# Substitutions in a nanobody against a Turicibacter HTH-like protein

The target was an HTH-like domain-containing protein from Turicibacter.

Target sequence: MEELRLGKALRELYNQAAQAQDRVIMLYLFGVKHGKMIVEKQLSLSYILCYAQLPESYRSEIEKGIKLGQYVKAIER

Starting nanobody, numbered sequentially along the chain: EVQLVESGGGLVQPGGSLRLSCTTSTSISRAYVAGWYRQAPGKQRELVASIRSDGKIDYADSMKGRFTISRDNARNTVFLEMNNLTTEDTAVYYCNAIYRGSDDYSNSYWGQGTQVTVSS

Predicted complex (target, then binder):
Amino acid sequence: MEELRLGKALRELYNQAAQAQDRVIMLYLFGVKHGKMIVEKQLSLSYILCYAQLPESYRSEIEKGIKLGQYVKAIER
Amino acid sequence: EVQLVESGGGLVQPGGSLRLSCTTSTSISRAYVAGWYRQAPGKQRELVASIRSDGKIDYADSMKGRFTISRDNARNTVFLEMNNLTTEDTAVYYCNAIYRGSDDYSNSYWGQGTQVTVSS
């Protein structure tokens, strides 16, 4: 359930990218926003990416976002 | 290449039951995720139930307790048993299977959909 919900959130965020180069930034942003829960609940990035219909190779970018989230918070709009 | 064919939809009275079937052209036991989604008129497609390769089963909260997903690997079939149906369950139901490809990309396949109509 939580991997499915996060996969949907990841797809939505990814689709918000105005340009292709912003897509990597959206992967980082996802990690910043959700990284605490992913780590605390030991959620699977592989299933999250699968539900988002995104490549497994994007795991590394999300992990960088998770690390970045230890230092920054996303701005709510 | 992977083909999914749904069956079992139809017209049913409120309180009734239906069993949906989805037969795959390849081994369903190798699907990373298999599941059922539905789309009612004017609404977005939503998850109903999924079964993962690790055995975890997920249900949308509104279906929990009324619907049961299962699979039969020998017949390459995924089932959705729907009980105590209401008019709010009226939708097109889609089978979905996700396989991991050799290029690390997940390949998602969808059936054509089967109509379920709950009406008195």
């Amino acid at each position: 359930m939580e991997e499915l919900r996060l996969g949907k959130a990841l797809r939505e965020l990814y689709n918000q990218a105005a340009q292709a180069q912003d897509r990597v930034i959206m992967l980082y942003l996802f990690g910043v926003k959700h990284g605490k829960m992913i780590v605390e609940k030991q959620l699977s990035l592989s299933y999250i990416l699968c539900y988002a219909q995104l490549p497994e190779s994007y795991r590394s970018e999300i992990e960088k976002g998770i690390k970045l989230g230890q230092y920054v918070k996303a701005i709510e709009r | 290449e992977v083909q999914l064919v749904e069956s079992g939809g139809g017209l049913v009275q409120p309180g009734g039951s239906l069993r949906l079937s989805c037969t795959t052209s390849t081994s369903i036991s190798r699907a990373y995720v298999a599941g059922w989604y539905r789309q009612a008129p004017g609404k977005q497609r939503e998850l109903v139930a999924s079964i993962r390769s690790d055995g975890k089963i997920d249900y949308a909260d509104s279906m929990k307790g009324r619907f049961t997903i299962s699979r039969d690997n020998a017949r390459n079939t995924v089932f959705l048993e729907m009980n105590n149906l209401t008019t709010e369950d009226t939708a097109v139901y889609y089978c979905n299977a996700i396989y991991r490809g050799s290029d690390d990309y997940s390949n998602s396949y969808w059936g054509q959909g089967t109509q379920v109509t709950v009406s008195s």

All structures and binding effects described here were computed, and it would take experiments to confirm them.

## Round 1: Y105W

The substitution Y105W, in the binder's CDR3, made the modelled interaction stronger. Tyr105 had rested against target Pro55, whereas Trp105 also reached Leu54 in the same target loop. The broader indole ring probably covered this nonpolar patch better. Next door, binder Ser106 came against target Cys50 and hydrogen-bonded to its backbone, while binder Val33 lost touch with that cysteine. This variant became the working design.

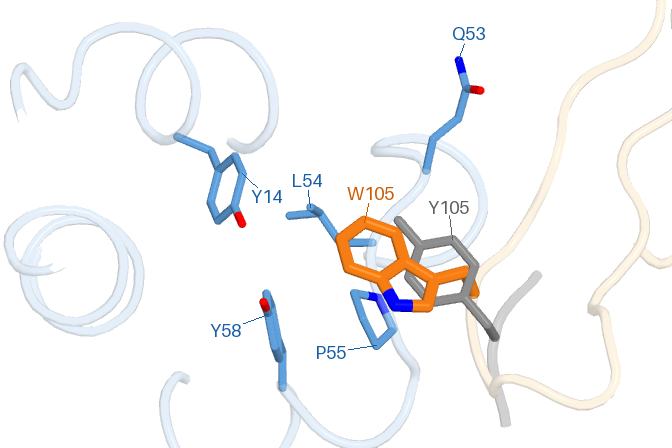
Y105W near target Leu54 and Pro55, with the old side chain in gray, the new one in orange and target residues in blue. Here and below, any dashes link polar atoms that lie close in one sampled model; the text counts only contacts that most of the models share.

## Round 2: R52M and W105V

With R52M in CDR2 and W105V in CDR3, the modelled interaction became much weaker. Binder Arg52 had formed a salt bridge with target Glu3 and leaned on target Tyr47. Methionine lacks the charge for that bridge, and valine has far less surface than tryptophan to lay over target Leu54 and Pro55. The variant could not be placed reliably on the target, and this round did not separate the two effects. Neither substitution was kept.

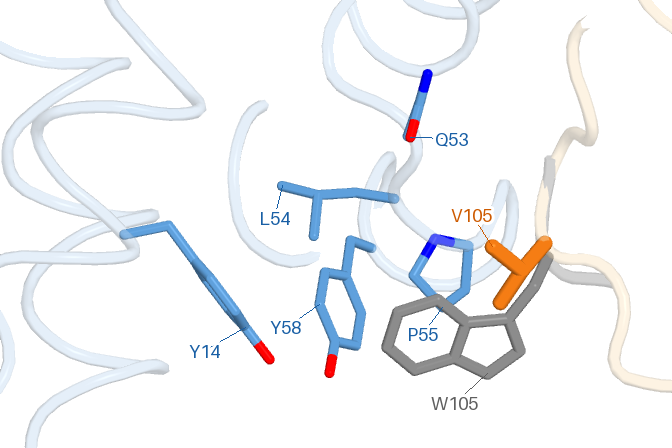
W105V beside target Gln53, Leu54 and Pro55.

## Round 3: R100K and W105Y

Pairing R100K with the reversion W105Y, both in CDR3, weakened the modelled interaction. Lys100 preserved the salt bridge to target Glu56, but lost arginine's packing against it and the hydrogen bonds to the backbone of target Ser46 and Leu54. Tyr105 still touched target Leu54 and Pro55, while binder Ser106 lost its hydrogen bond to target Cys50. Because W105Y undid an earlier gain, the decline could not be assigned to lysine. The working design stayed as it was.

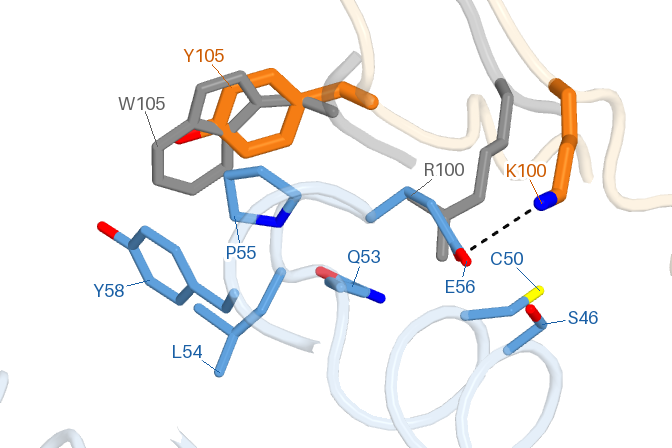
R100K and W105Y with target Ser46, Leu54, Pro55 and Glu56.

## Round 4: Y32I and D104Y

A much weaker modelled interaction followed Y32I in CDR1 and D104Y in CDR3, and both were discarded. Binder Tyr32 had lain against Ser46, Tyr47 and Cys50 on a target helix. Binder Asp104 had sat against target Pro55 and Glu56, hydrogen-bonding to the backbone of target Glu56 and Ser57. No dependable arrangement of the new complex emerged, so disruption at either site could have been responsible.

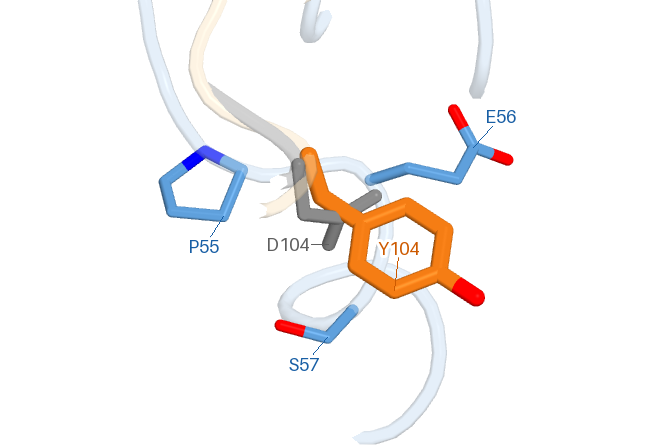
D104Y near target Pro55, Glu56 and Ser57, with the variant superimposed on the earlier design's pose.

## Round 5: D104R

On its own, D104R made the modelled interaction much weaker. The variant's position on the target was again uncertain, leaving only the old contacts as a guide. Aspartate's short, negative side chain is well suited to accepting hydrogen bonds from backbone NH groups at the start of a helix, where target Glu56 and Ser57 lay. A long, positive arginine probably could not fill that role. The binder kept Asp104.

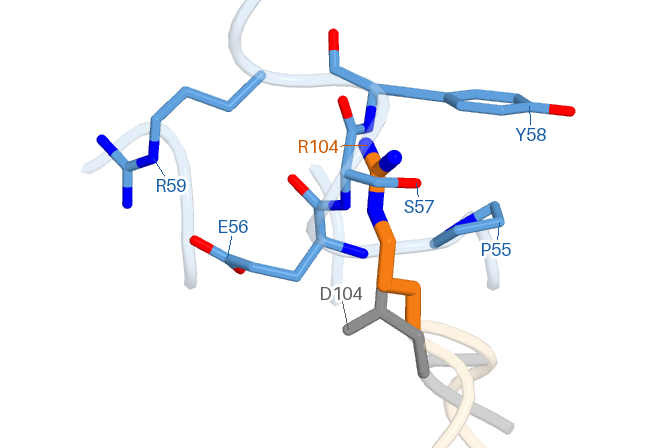
D104R overlaid on the earlier design's pose, beside target Pro55, Glu56, Ser57 and Arg59.

## Round 6: Y32W

The modelled interaction grew stronger with Y32W in CDR1. Trp32 met the same target residues as tyrosine had, namely Ser46, Tyr47 and Cys50. A subtle difference in fit against the helix was possible, but the contacts did not explain the gain. Trp32 joined Trp105 in the working design.

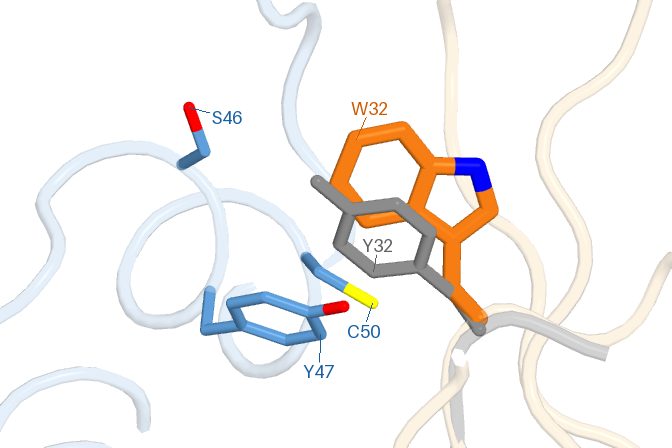
Y32W against target Ser46, Tyr47 and Cys50.

## Round 7: W105V

Tried alone, W105V left the modelled interaction weaker. Val105 still touched target Pro55 but no longer reached Leu54. Its CDR3 neighbours were affected too: Arg100 stopped packing against target Glu56, Asp104 lost contact with target Pro55, and Ser106 lost its hydrogen bond to target Cys50. The large ring therefore seemed to help seat the surrounding loop, and Trp105 was retained.

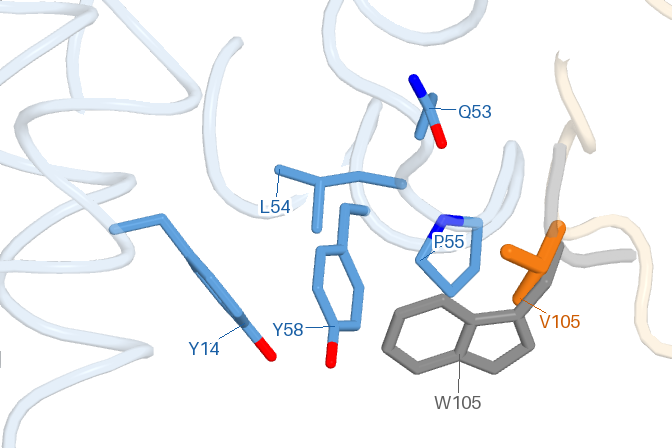
W105V with target Tyr14, Leu54, Pro55 and Tyr58.

## Round 8: S106Y

The CDR3 substitution S106Y produced a much stronger modelled interaction. Serine had touched target Cys50 and hydrogen-bonded to its backbone. Tyrosine gave up that bond but stretched across target Leu49, Cys50 and Glu56, forming a hydrogen bond to Glu56. Its ring probably buried surface that serine could not reach, while still offering a polar tip.

Some contacts disappeared: binder Trp32 with target Cys50, binder Ile98 with target Tyr51, and the hydrogen bond from binder Arg100 to target Leu54. The gain evidently outweighed these losses, and Tyr106 was carried forward.

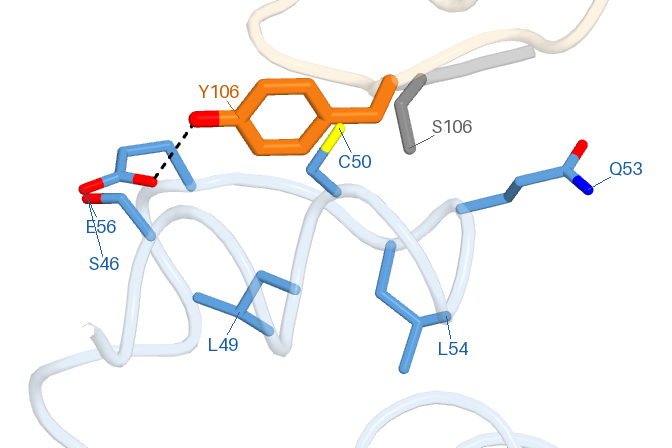
S106Y among target Leu49, Cys50 and Glu56.

## Round 9: D104F

After D104F, the modelled interaction was much weaker. Phe104 retained the backbone-to-backbone hydrogen bond with target Glu56, which requires no particular side chain. However, it lost the packing against Glu56 and the hydrogen bond to the backbone of target Ser57, and binder Arg100 also stopped packing against Glu56. Together with D104R, this suggested that the site needed a compact hydrogen-bond acceptor. Asp104 remained.

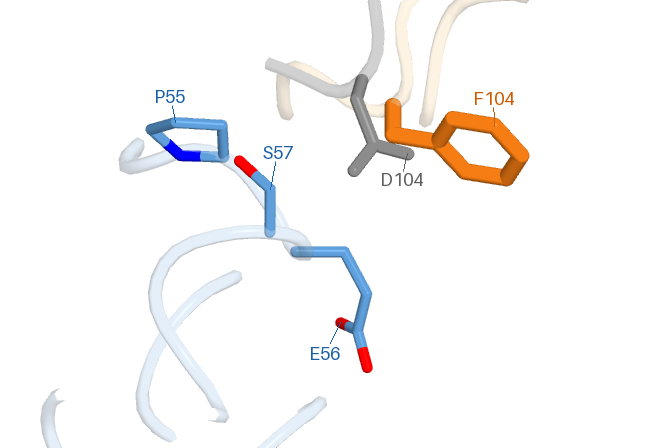
D104F next to target Pro55, Glu56 and Ser57.

## Round 10: W105T

W105T weakened the modelled interaction greatly and was not adopted. Small, polar Thr105 made no lasting contact with the target, abandoning its Leu54 and Pro55. Binder Asp104 lost its hydrogen bond to target Ser57, binder Lys56 its salt bridge to target Glu3, and framework Leu47 its contact with target Met1. Binder Trp32 regained target Cys50, and binder Tyr106 bonded to the backbone of target Ser46, but these apparently could not replace the indole's packing.

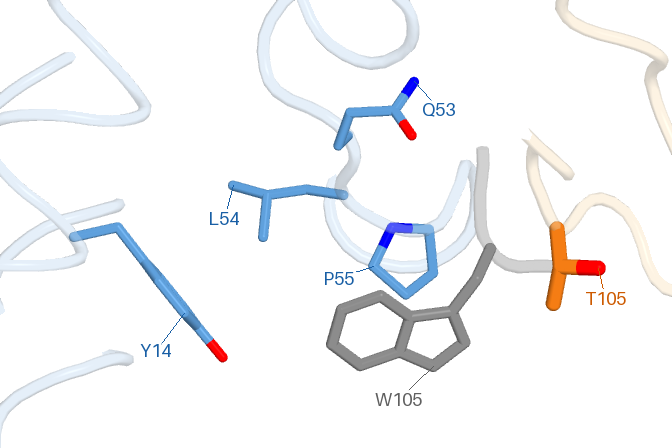
W105T near target Gln53, Leu54 and Pro55.

## Round 11: Y106T

The modelled interaction became much weaker with Y106T. Thr106 behaved like the original serine, touching target Cys50 and bonding to its backbone without reaching target Leu49 or Glu56. Binder Trp32 recovered contact with Cys50, while binder Asp58 lost its hydrogen bond to target Met1. Serine, threonine and tyrosine all carry a hydroxyl, so tyrosine's advantage probably lay in the reach and surface of its ring. The working design kept Tyr106.

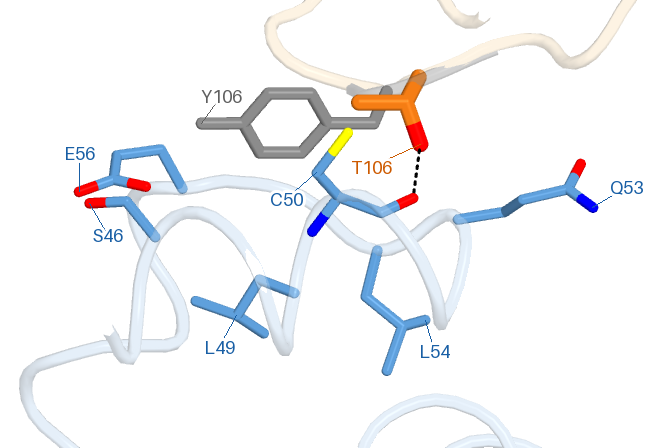
Y106T with target Leu49, Cys50 and Glu56.

## Round 12: R100N

R100N gave a weaker modelled interaction. Binder Arg100 had lain against target Glu56 and formed a salt bridge with it, whereas the shorter, neutral asparagine found no consistent partner. The loss of length, charge or both was the likely cause, and renewed contact between binder Trp32 and target Cys50 did not compensate. Arg100 stayed.

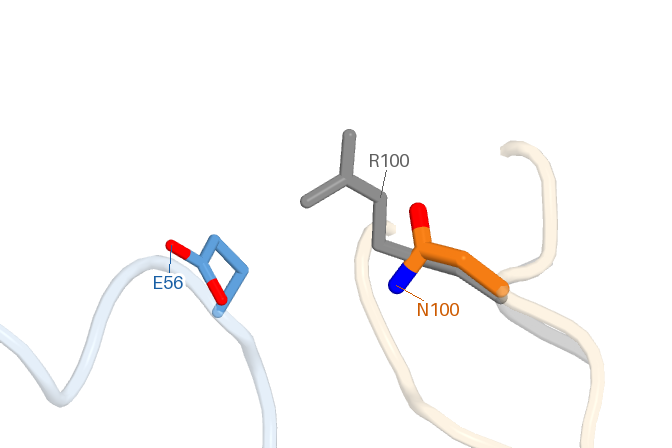
R100N beside target Glu56.

## Round 13: V33P and W105V

Combining V33P in CDR1 with W105V made the modelled interaction much weaker. Pro33 kept valine's contact with target Tyr51 but exchanged target Tyr47 for Cys50, and Val105 had no stable hold on the target. Hydrogen bonds from binder Asp54 to target Tyr47 and from binder Asp104 to target Ser57 vanished, as did packing between binder Ser108 and target Gln53. Proline's rigid backbone may have added to the cost already seen for W105V, but V33P was not tested alone. Both were dropped.

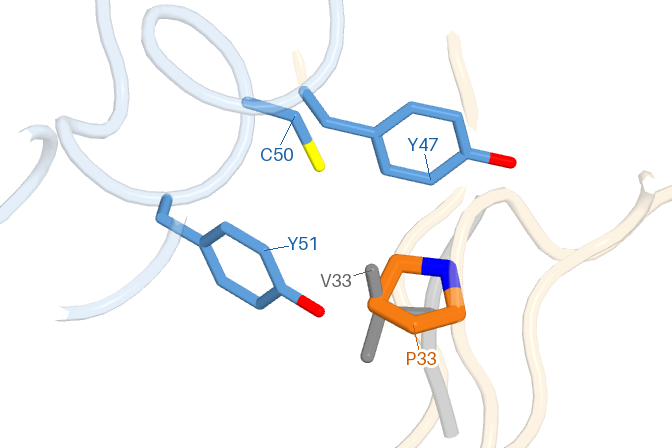
V33P facing target Tyr47, Cys50 and Tyr51.

## Round 14: S53K and S108A

Together, S53K in CDR2 and S108A in CDR3 strengthened the modelled interaction. Ser53 had hydrogen-bonded to target Tyr47, which Lys53 only grazed. Ala108, like serine before it, rested on target Gln53 and bonded to it through the binder's backbone. Binder Ile98 regained target Tyr51, while binder Asp58 lost its hydrogen bond to target Met1. These mixed changes did not clearly explain the gain, and neither substitution could be credited separately. Both entered the working design.

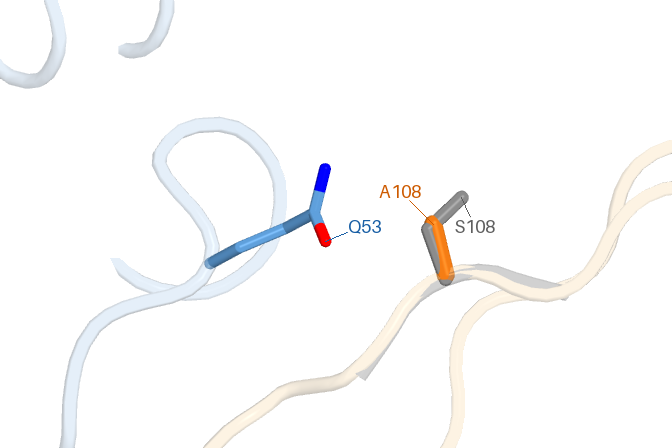
S108A next to target Gln53.

## Round 15: W32T

W32T left the modelled interaction essentially unchanged. Trp32 had contacted target Ser46 and Tyr47, whereas Thr32 met Tyr47 and Cys50. Framework Leu47 gained contact with target Leu4, and binder Asp104 added a hydrogen bond to target Ser57. In return, target Tyr47 lost its packing with binder Val33 and its hydrogen bond to the backbone of binder Asp54. These shifts may have cancelled out, and a large ring at position 32 appeared dispensable in this setting. Without a clear gain, Trp32 was retained.

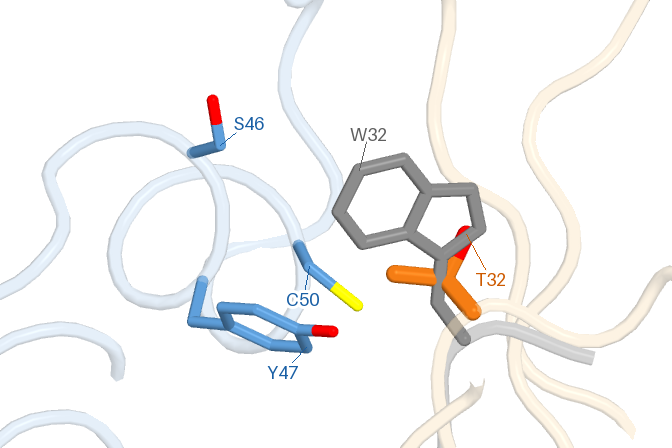
W32T against target Ser46, Tyr47 and Cys50.

## Round 16: D54E and R100P

With D54E in CDR2 and R100P in CDR3, the modelled interaction got much weaker. Glu54 still touched and hydrogen-bonded to target Tyr47, though no longer through its own backbone. Pro100 lost arginine's contact with target Glu56, and binder Asp104 lost a hydrogen bond to that residue's backbone. Binder Val33 also parted from target Tyr47. New contacts from binder Trp32, Leu47 and Asp104, to target Tyr47, Leu4 and Pro55 respectively, did not compensate. Proline may have distorted CDR3, but its effect was not isolated. Neither substitution was kept.

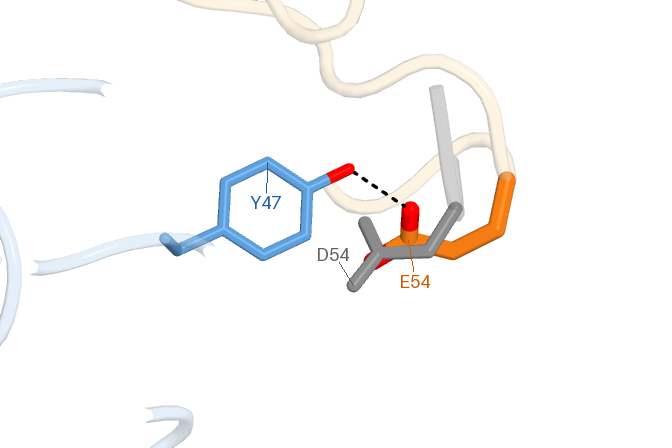
D54E beside target Tyr47.

## The design with Y32W, S53K, Y105W, S106Y and S108A

The working design from round 14 was the best overall. Its modelled interaction was much stronger than that of the starting nanobody, and its interface was predicted with confidence.

Final sequence: EVQLVESGGGLVQPGGSLRLSCTTSTSISRAWVAGWYRQAPGKQRELVASIRKDGKIDYADSMKGRFTISRDNARNTVFLEMNNLTTEDTAVYYCNAIYRGSDDWYNAYWGQGTQVTVSS

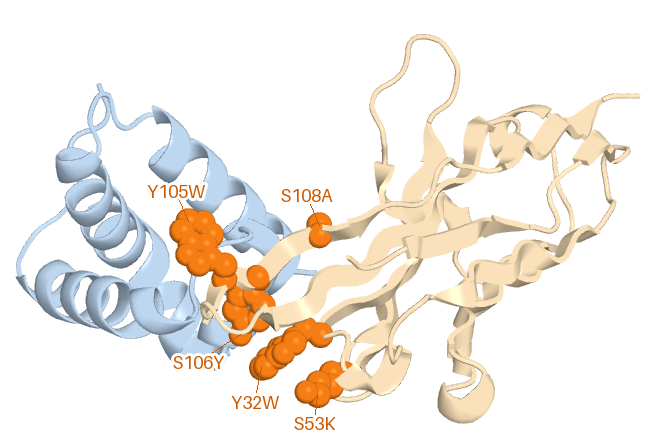
The whole final complex, with the target in pale blue, the binder in pale orange and the side chains that differ from the start as orange spheres.

## What the predictions favored

The clearest preferences lay in the binder's CDR3. The predictions favored tryptophan at 105 over target Leu54 and Pro55, and tyrosine at 106 spanning target Leu49, Cys50, Gln53 and Glu56. Beside these rings, they favored a short, acidic Asp104 to bond with the backbone of target Glu56 and Ser57. They also preferred a long, positive Arg100 against Glu56, although its salt bridge was absent from the final model.

Elsewhere, binder Trp32, Val33, Asp54 and Ile98 covered the target helix around Tyr47 and Tyr51, while binder Arg52 and Lys56 paired with target Glu3. Of these positions only 32 was varied alone: tryptophan improved on tyrosine, yet threonine later did about as well. Binder Lys53 and Ala108 were supported only as a pair.

The changes to avoid, according to the predictions, were bulky or positive residues at binder position 104, small side chains at 105 or 106, and a short, neutral one at 100. Proline at 33 or 100 and removal of the charge at 52 also called for caution, although each was seen only alongside another substitution.